Nanobody mutations against a Prevotellaceae pyrophosphokinase

The target is 2-amino-4-hydroxy-6-hydroxymethyldihydropteridine pyrophosphokinase from Prevotellaceae.

Target sequence: MKVHEVIISLASNENQEANMAKAREQLTQLMVEVHFTSAIWTEPVNTSRKEPYLNQLCKGTTTFGEGLLCEVLKETEKRLGRTRNEDGIVAIDLDLLQYDDQRHHLRDWSRDYVKNLLNEL

Starting nanobody, numbered sequentially along the chain: EVQLLESGGGEVQPGGSLRLSCAASGFSMYYIPMHWYRQAPGKQREWVSTIAHEGAASYASSVKGRFTISRDNAKNTLYLQMSSLRAEDTAVYYCAKKVASGARGEIEFYWGQGTLVTVKP

Backbone model:
Amino acid sequence: MKVHEVIISLASNENQEANMAKAREQLTQLMVEVHFTSAIWTEPVNTSRKEPYLNQLCKGTTTFGEGLLCEVLKETEKRLGRTRNEDGIVAIDLDLLQYDDQRHHLRDWSRDYVKNLLNEL
Amino acid sequence: EVQLLESGGGEVQPGGSLRLSCAASGFSMYYIPMHWYRQAPGKQREWVSTIAHEGAASYASSVKGRFTISRDNAKNTLYLQMSSLRAEDTAVYYCAKKVASGARGEIEFYWGQGTLVTVKP
Repeated sequence: MKVHEVIISLASNENQEANMAKAREQLTQLMVEVHFTSAIWTEPVNTSRKEPYLNQLCKGTTTFGEGLLCEVLKETEKRLGRTRNEDGIVAIDLDLLQYDDQRHHLRDWSRDYVKNLLNEL
Repeated sequence: EVQLLESGGGEVQPGGSLRLSCAASGFSMYYIPMHWYRQAPGKQREWVSTIAHEGAASYASSVKGRFTISRDNAKNTLYLQMSSLRAEDTAVYYCAKKVASGARGEIEFYWGQGTLVTVKP
């Protein structure tokens, strides 16, 4: 079975613990192997919305090609209640940070909380 | 609401064949890796086989070449075709999916009730 290593970022600023738990369950079902970091709180930056973010990383293996994985992650966000950003509400974001040796969302890799969570993997 | 229902177990002579089925309800198995495990009397539950969404499969060394895992997404059903059965294959066979628990998403399995396979000595 040919597998790809991936790192996925999970973030939520609404019903954060419940939405994060639902996201972890969905990713666990999708991945062949899966491991999560601790979840950490960060404050919003440059926004009027006061709700903090809960953040977590997932390292896993998948048989999905990169394109299909991104589509499945977007569909998972919608199933878990992601709507248009009318109020800055993020029920859940699922961002593919790495697929095998290819990095994505390069600005996120430089954030302190991402670096700290990466050390747990 | 999630249910996994195994069937097809029974008594068979050494060298015989059986086909196990696992009907899933309460979720779609389409994108989800699905698993077979077994537990012989007095022993720990052991992994038998895994099948990914595309049909890519992996097997424990003790069953490779004798067992074939397959899936029918239209029927939401998982199968295990067993051939060249041996006394050592006597066990309760479980269909399983991964679930996550706790804030770190520790891996647990949701199990069916199992189906008994007895291979006469």

All structures and binding outcomes here are computed predictions, not laboratory measurements.

1. Problem: Binder G105, in CDR3, just grazes target R24 and F36. With G105L, is predicted binding tightened or loosened relative to the baseline, the best design so far? Solution: Greatly loosened, by the look of it, so the starting design stays the baseline. The candidate cannot be placed reliably on the target. The loop may need glycine's small size or flexibility.

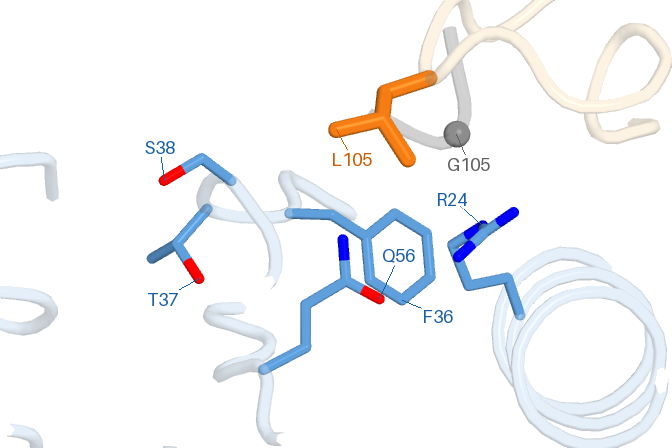
G105L with target R24, F36 and Q56, showing the old side chain in gray, the new in orange and target residues in blue. Dashes in these pictures mark polar contacts in a single prediction; the text follows the consensus of the predictions, so the two can differ.

2. Problem: Binder I32, in CDR1, rests on target Q29, while the backbone of A103, in CDR3, hydrogen-bonds to target R24 and Q56. Is I32L/A103W predicted to outperform the baseline? Solution: No, it underperforms badly, and both mutations are dropped. No dependable complex emerges, and neither change can be blamed individually.

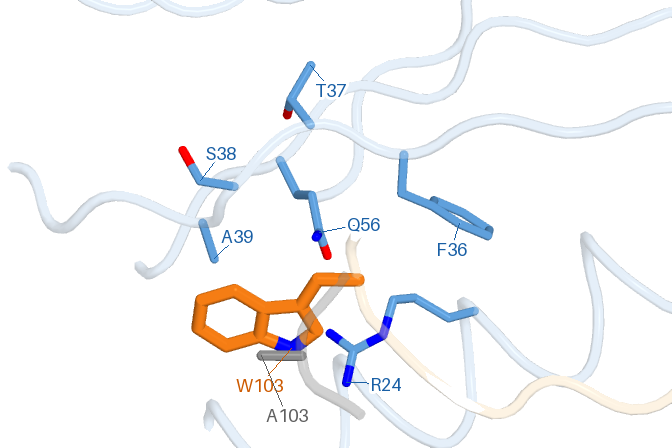
A103W with target R24, F36, A39 and Q56.

3. Problem: Binder H53, in CDR2, lies against target F64. Is H53L a help, a hindrance or neither for predicted binding? Solution: A major hindrance, so H53 stays. The binding position becomes uncertain, suggesting that hydrophobicity alone cannot replace histidine's flat, polar ring.

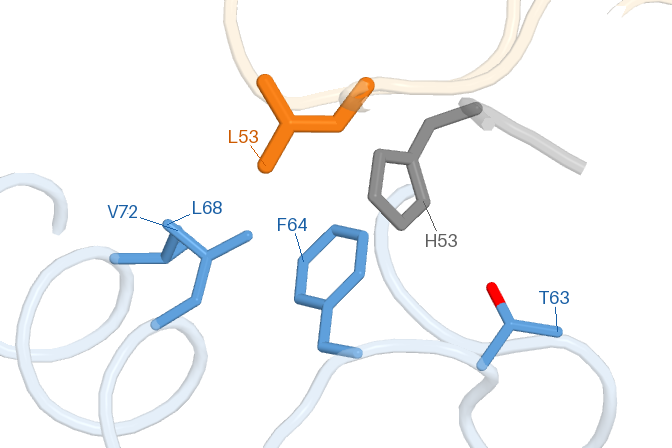
H53L with target T63, F64, L68 and V72.

4. Problem: Binder Y31, in CDR1, contacts target F64 and V72. Does Y31W give the target a stronger predicted partner? Solution: No, a roughly equivalent one, and Y31 stays. Tryptophan touches target L30, F64 and L68, while binder A103 loses its backbone hydrogen bond to target Q56. This hydrophobic patch seems to accept either aromatic side chain.

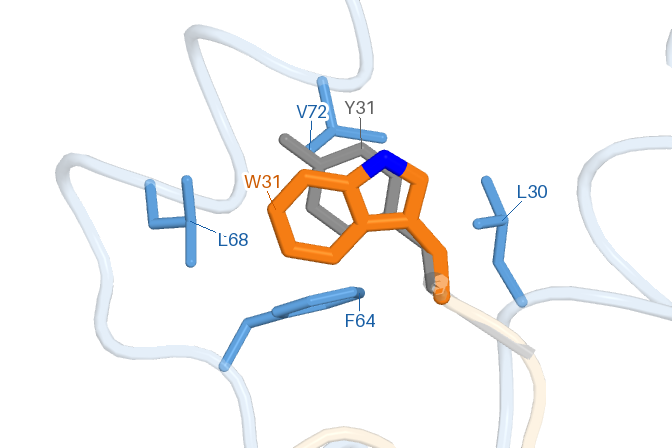
Y31W with target L30, F64, L68 and V72.

5. Problem: Binder K97, in CDR3, leans on target Q29 and hydrogen-bonds to it. Does K97T do anything to predicted binding? Solution: Yes, it weakens it sharply, and K97 stays. The candidate has no trustworthy placement. Threonine is probably too short to reach where lysine does.

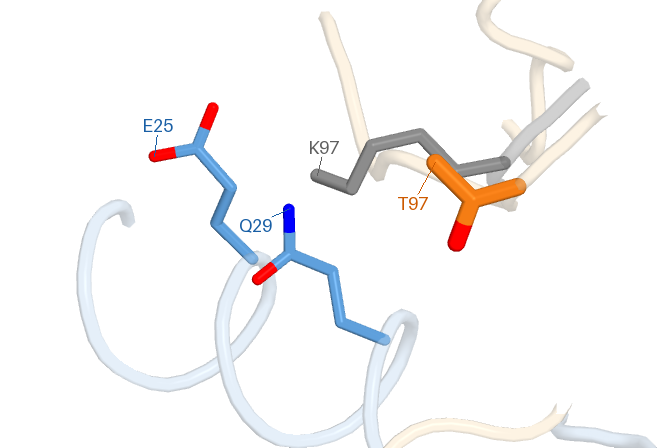
K97T with target E25 and Q29.

6. Problem: Binder V99, in CDR3, sits against E25 on a target helix. With V99T, is predicted binding tightened or loosened? Solution: Tightened, it appears, and V99T enters the baseline. Threonine hydrogen-bonds to target E25, although binder K97 no longer presses against target Q29. A hydroxyl likely suits the acidic neighbour better than a methyl, while preserving valine's branched shape.

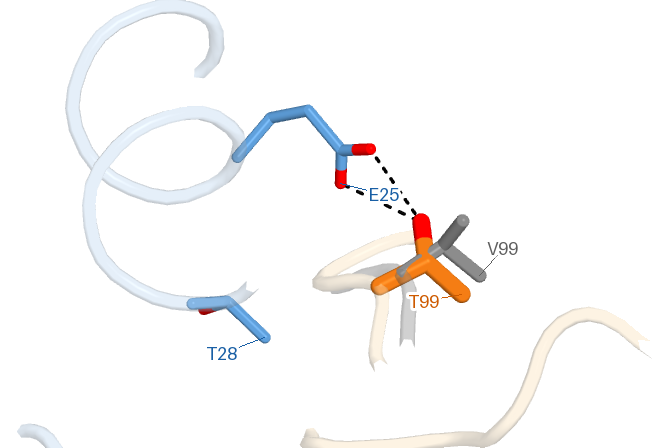
V99T with target E25 and T28.

7. Problem: Binder A57, in CDR2, makes only glancing contact with target M1. Is A57L expected to outperform the baseline? Solution: No, it falls far short and is discarded. Its placement is unreliable, and the slight original contact does not explain so large a loss.

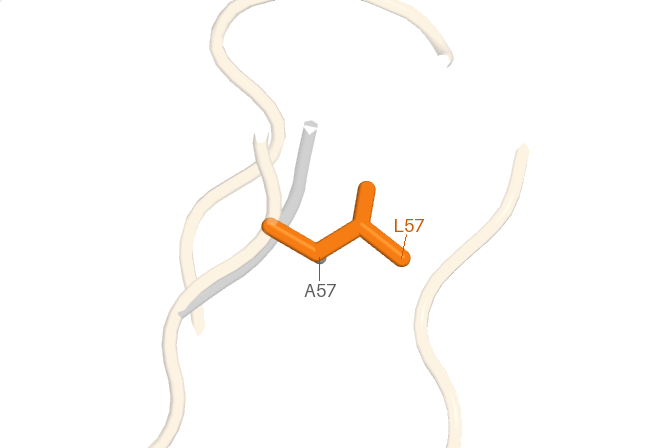
A57L laid onto the earlier design's pose, with no target residue near enough to draw.

8. Problem: Binder A52, in CDR2, nestles against T63 in a target loop. What is your verdict on A52G: help, hindrance or neither for modelled binding? Solution: A severe hindrance, so A52 stays. No convincing complex is predicted. Removing the methyl may both sacrifice a snug contact and make CDR2 too flexible.

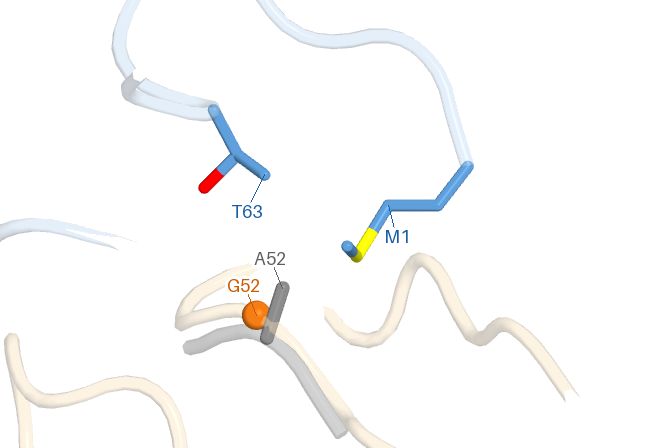
A52G with target M1 and T63.

9. Problem: In the baseline, binder H53 touches target F64 and hydrogen-bonds to T63. Binder A100, in CDR3, contacts target R24 and T28, with a backbone hydrogen bond to E25. Does H53W/A100R make a stronger predicted partner? Solution: No, a much weaker one, and neither mutation is kept. The binding arrangement is unresolved. Either larger side chain could crowd the interface, but their effects cannot be separated.

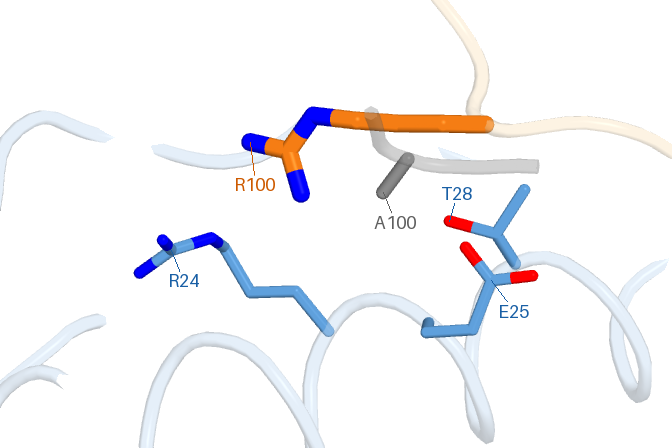
A100R with target R24, E25 and T28.

10. Problem: Binder A100 lies against the target helix bearing R24, E25 and T28. Does A100E affect predicted binding at all? Solution: Yes, it weakens it greatly, and A100 stays. The nanobody finds no reliable position. Glutamate could in principle pair with target R24, but limited room or repulsion from target E25 may outweigh that.

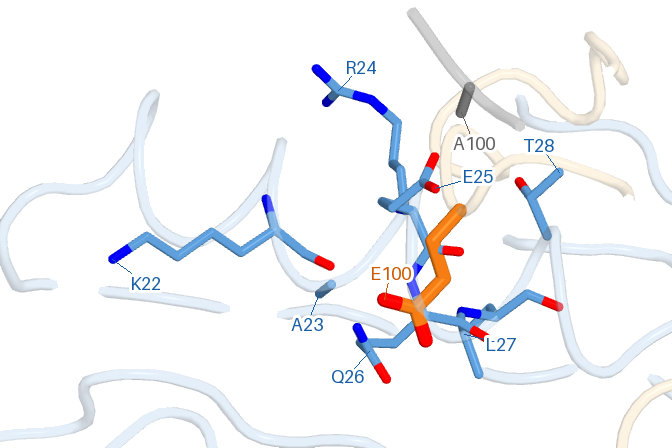
A100E laid onto the earlier design's pose, with target R24, E25 and T28.

11. Problem: Binder H53 engages target T63 and F64. With H53Y, is modelled binding tightened or loosened? Solution: Loosened, by the look of it, so the baseline stands. Tyrosine instead contacts target V72 and E75, and binder E54 also loses its hydrogen bond to target T63. The larger ring probably cannot occupy histidine's niche, and its new contacts seem not to compensate.

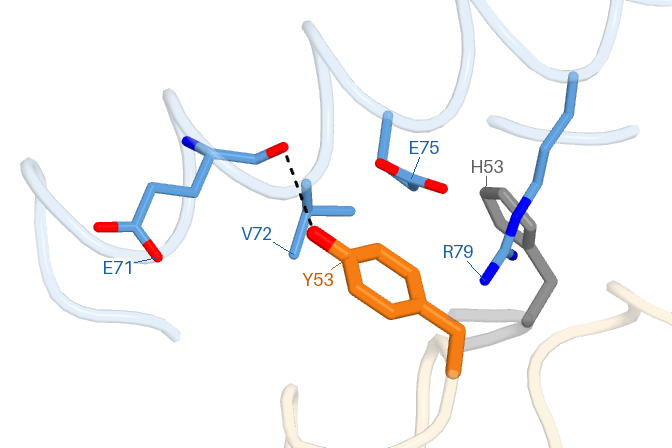
H53Y with target V72 and E75, the old binder laid onto the new pose.

12. Problem: Binder K98, in CDR3, forms a salt bridge with target E33 and a hydrogen bond to the backbone of target V32. Is K98Y predicted to outperform the baseline? Solution: No, it underperforms by a wide margin and is dropped. No credible binding geometry results. This target strand likely needs lysine's flexible reach and positive charge.

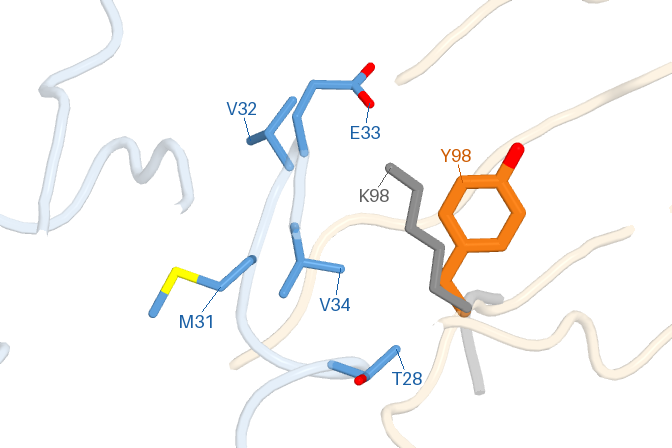
K98Y laid onto the earlier design's pose, with target V32, E33 and V34.

13. Problem: Binder H53 combines a hydrogen bond to target T63 with contact on target F64. Is H53R a help, a hindrance or neither for predicted binding? Solution: A large hindrance, and H53 stays. The complex is poorly defined. Since leucine and tyrosine also fall short, the site appears to favor histidine's particular mix of compactness and polarity.

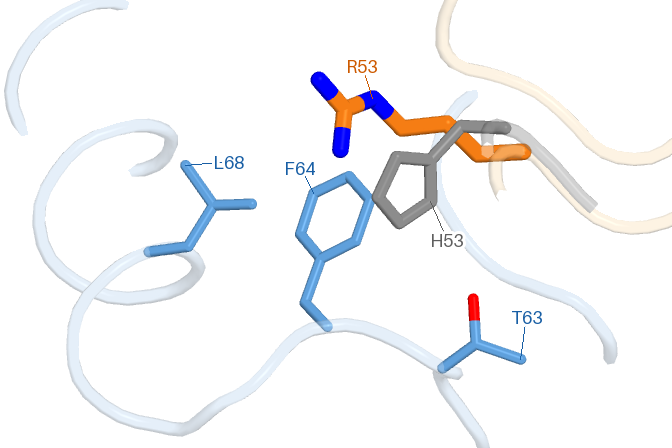
H53R with target T63, F64 and L68.

14. Problem: Binder P33, in CDR1, touches target L30 and V32. Does P33V give the target a stronger predicted partner? Solution: Yes, a far stronger one, and P33V joins V99T in the baseline. Valine contacts target M31 and V32, and its backbone hydrogen-bonds to that of target Q29. Proline lacks a backbone NH, so supplying one may explain the gain. Elsewhere, binder R104 gains a hydrogen bond to the backbone of target F36 and contacts with target T37 and S38. Binder A56 and A100 lose contact with target M1 and T28, respectively.

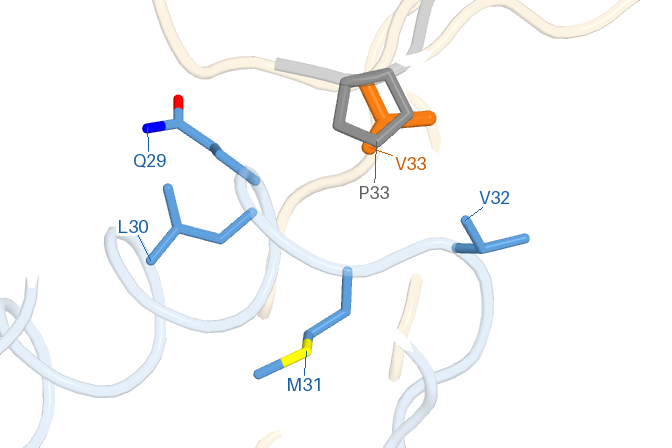
P33V with target Q29, L30, M31 and V32.

15. Problem: In CDR3, the backbone of binder A103 hydrogen-bonds to target R24 and Q56, while binder E108 has no consistent target contact. Does A103M/E108G do anything to predicted binding? Solution: Yes, it strengthens it, and both mutations are kept. Binder M103 reaches target A39 and L54, retaining the backbone bond to Q56 but not R24. Binder G108 has no stable contact either. Added hydrophobic packing is a plausible cause, but neither mutation is tested alone.

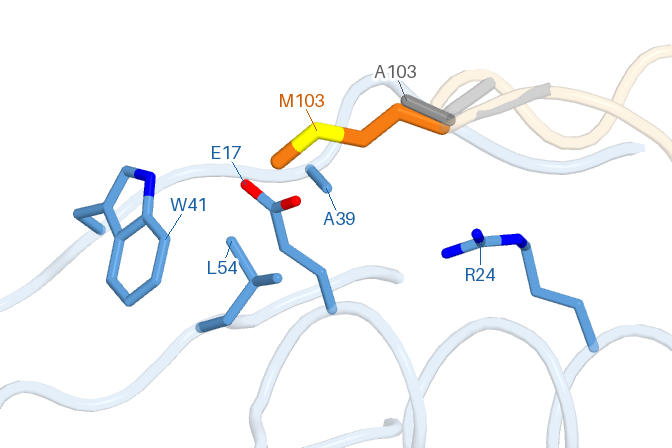
A103M with target R24, A39, W41 and L54.

The best design overall carries P33V/V99T/A103M/E108G. It has a confidently modelled interface and is predicted to bind far better than the start.

Final sequence: EVQLLESGGGEVQPGGSLRLSCAASGFSMYYIVMHWYRQAPGKQREWVSTIAHEGAASYASSVKGRFTISRDNAKNTLYLQMSSLRAEDTAVYYCAKKTASGMRGEIGFYWGQGTLVTVKP

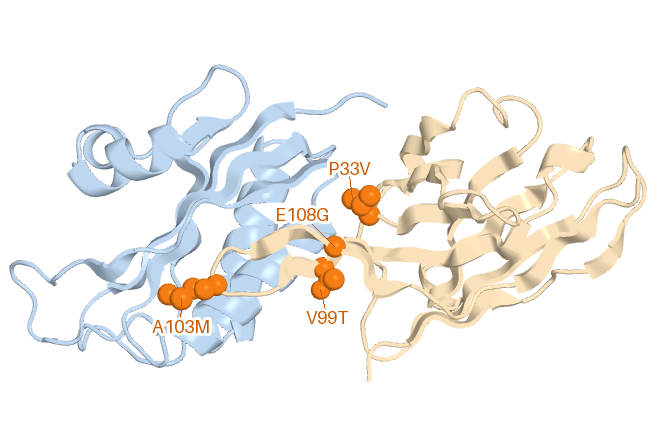
The whole final complex, with the target pale blue, the binder pale orange and side chains that differ from the start as orange spheres.

The predictions favor a CDR3 that meets the target's acidic residues with polar partners: lysine at 97 for target E25 and Q29, lysine at 98 for target E33, and threonine at 99 for target E25. They favor small residues at binder positions 100 and 105. Methionine at 103, against target A39 and L54, is favored in combination with glycine at 108.

In CDR1, the predictions favor an aromatic residue at 31 beside target F64, and valine at 33 with its backbone bond to target Q29. In CDR2, they favor alanine at 52 against target T63, and histidine at 53 spanning target T63 and F64. They argue against replacing that histidine or either lysine, removing the methyl at binder position 52, or adding bulk at binder positions 57, 100 and 105.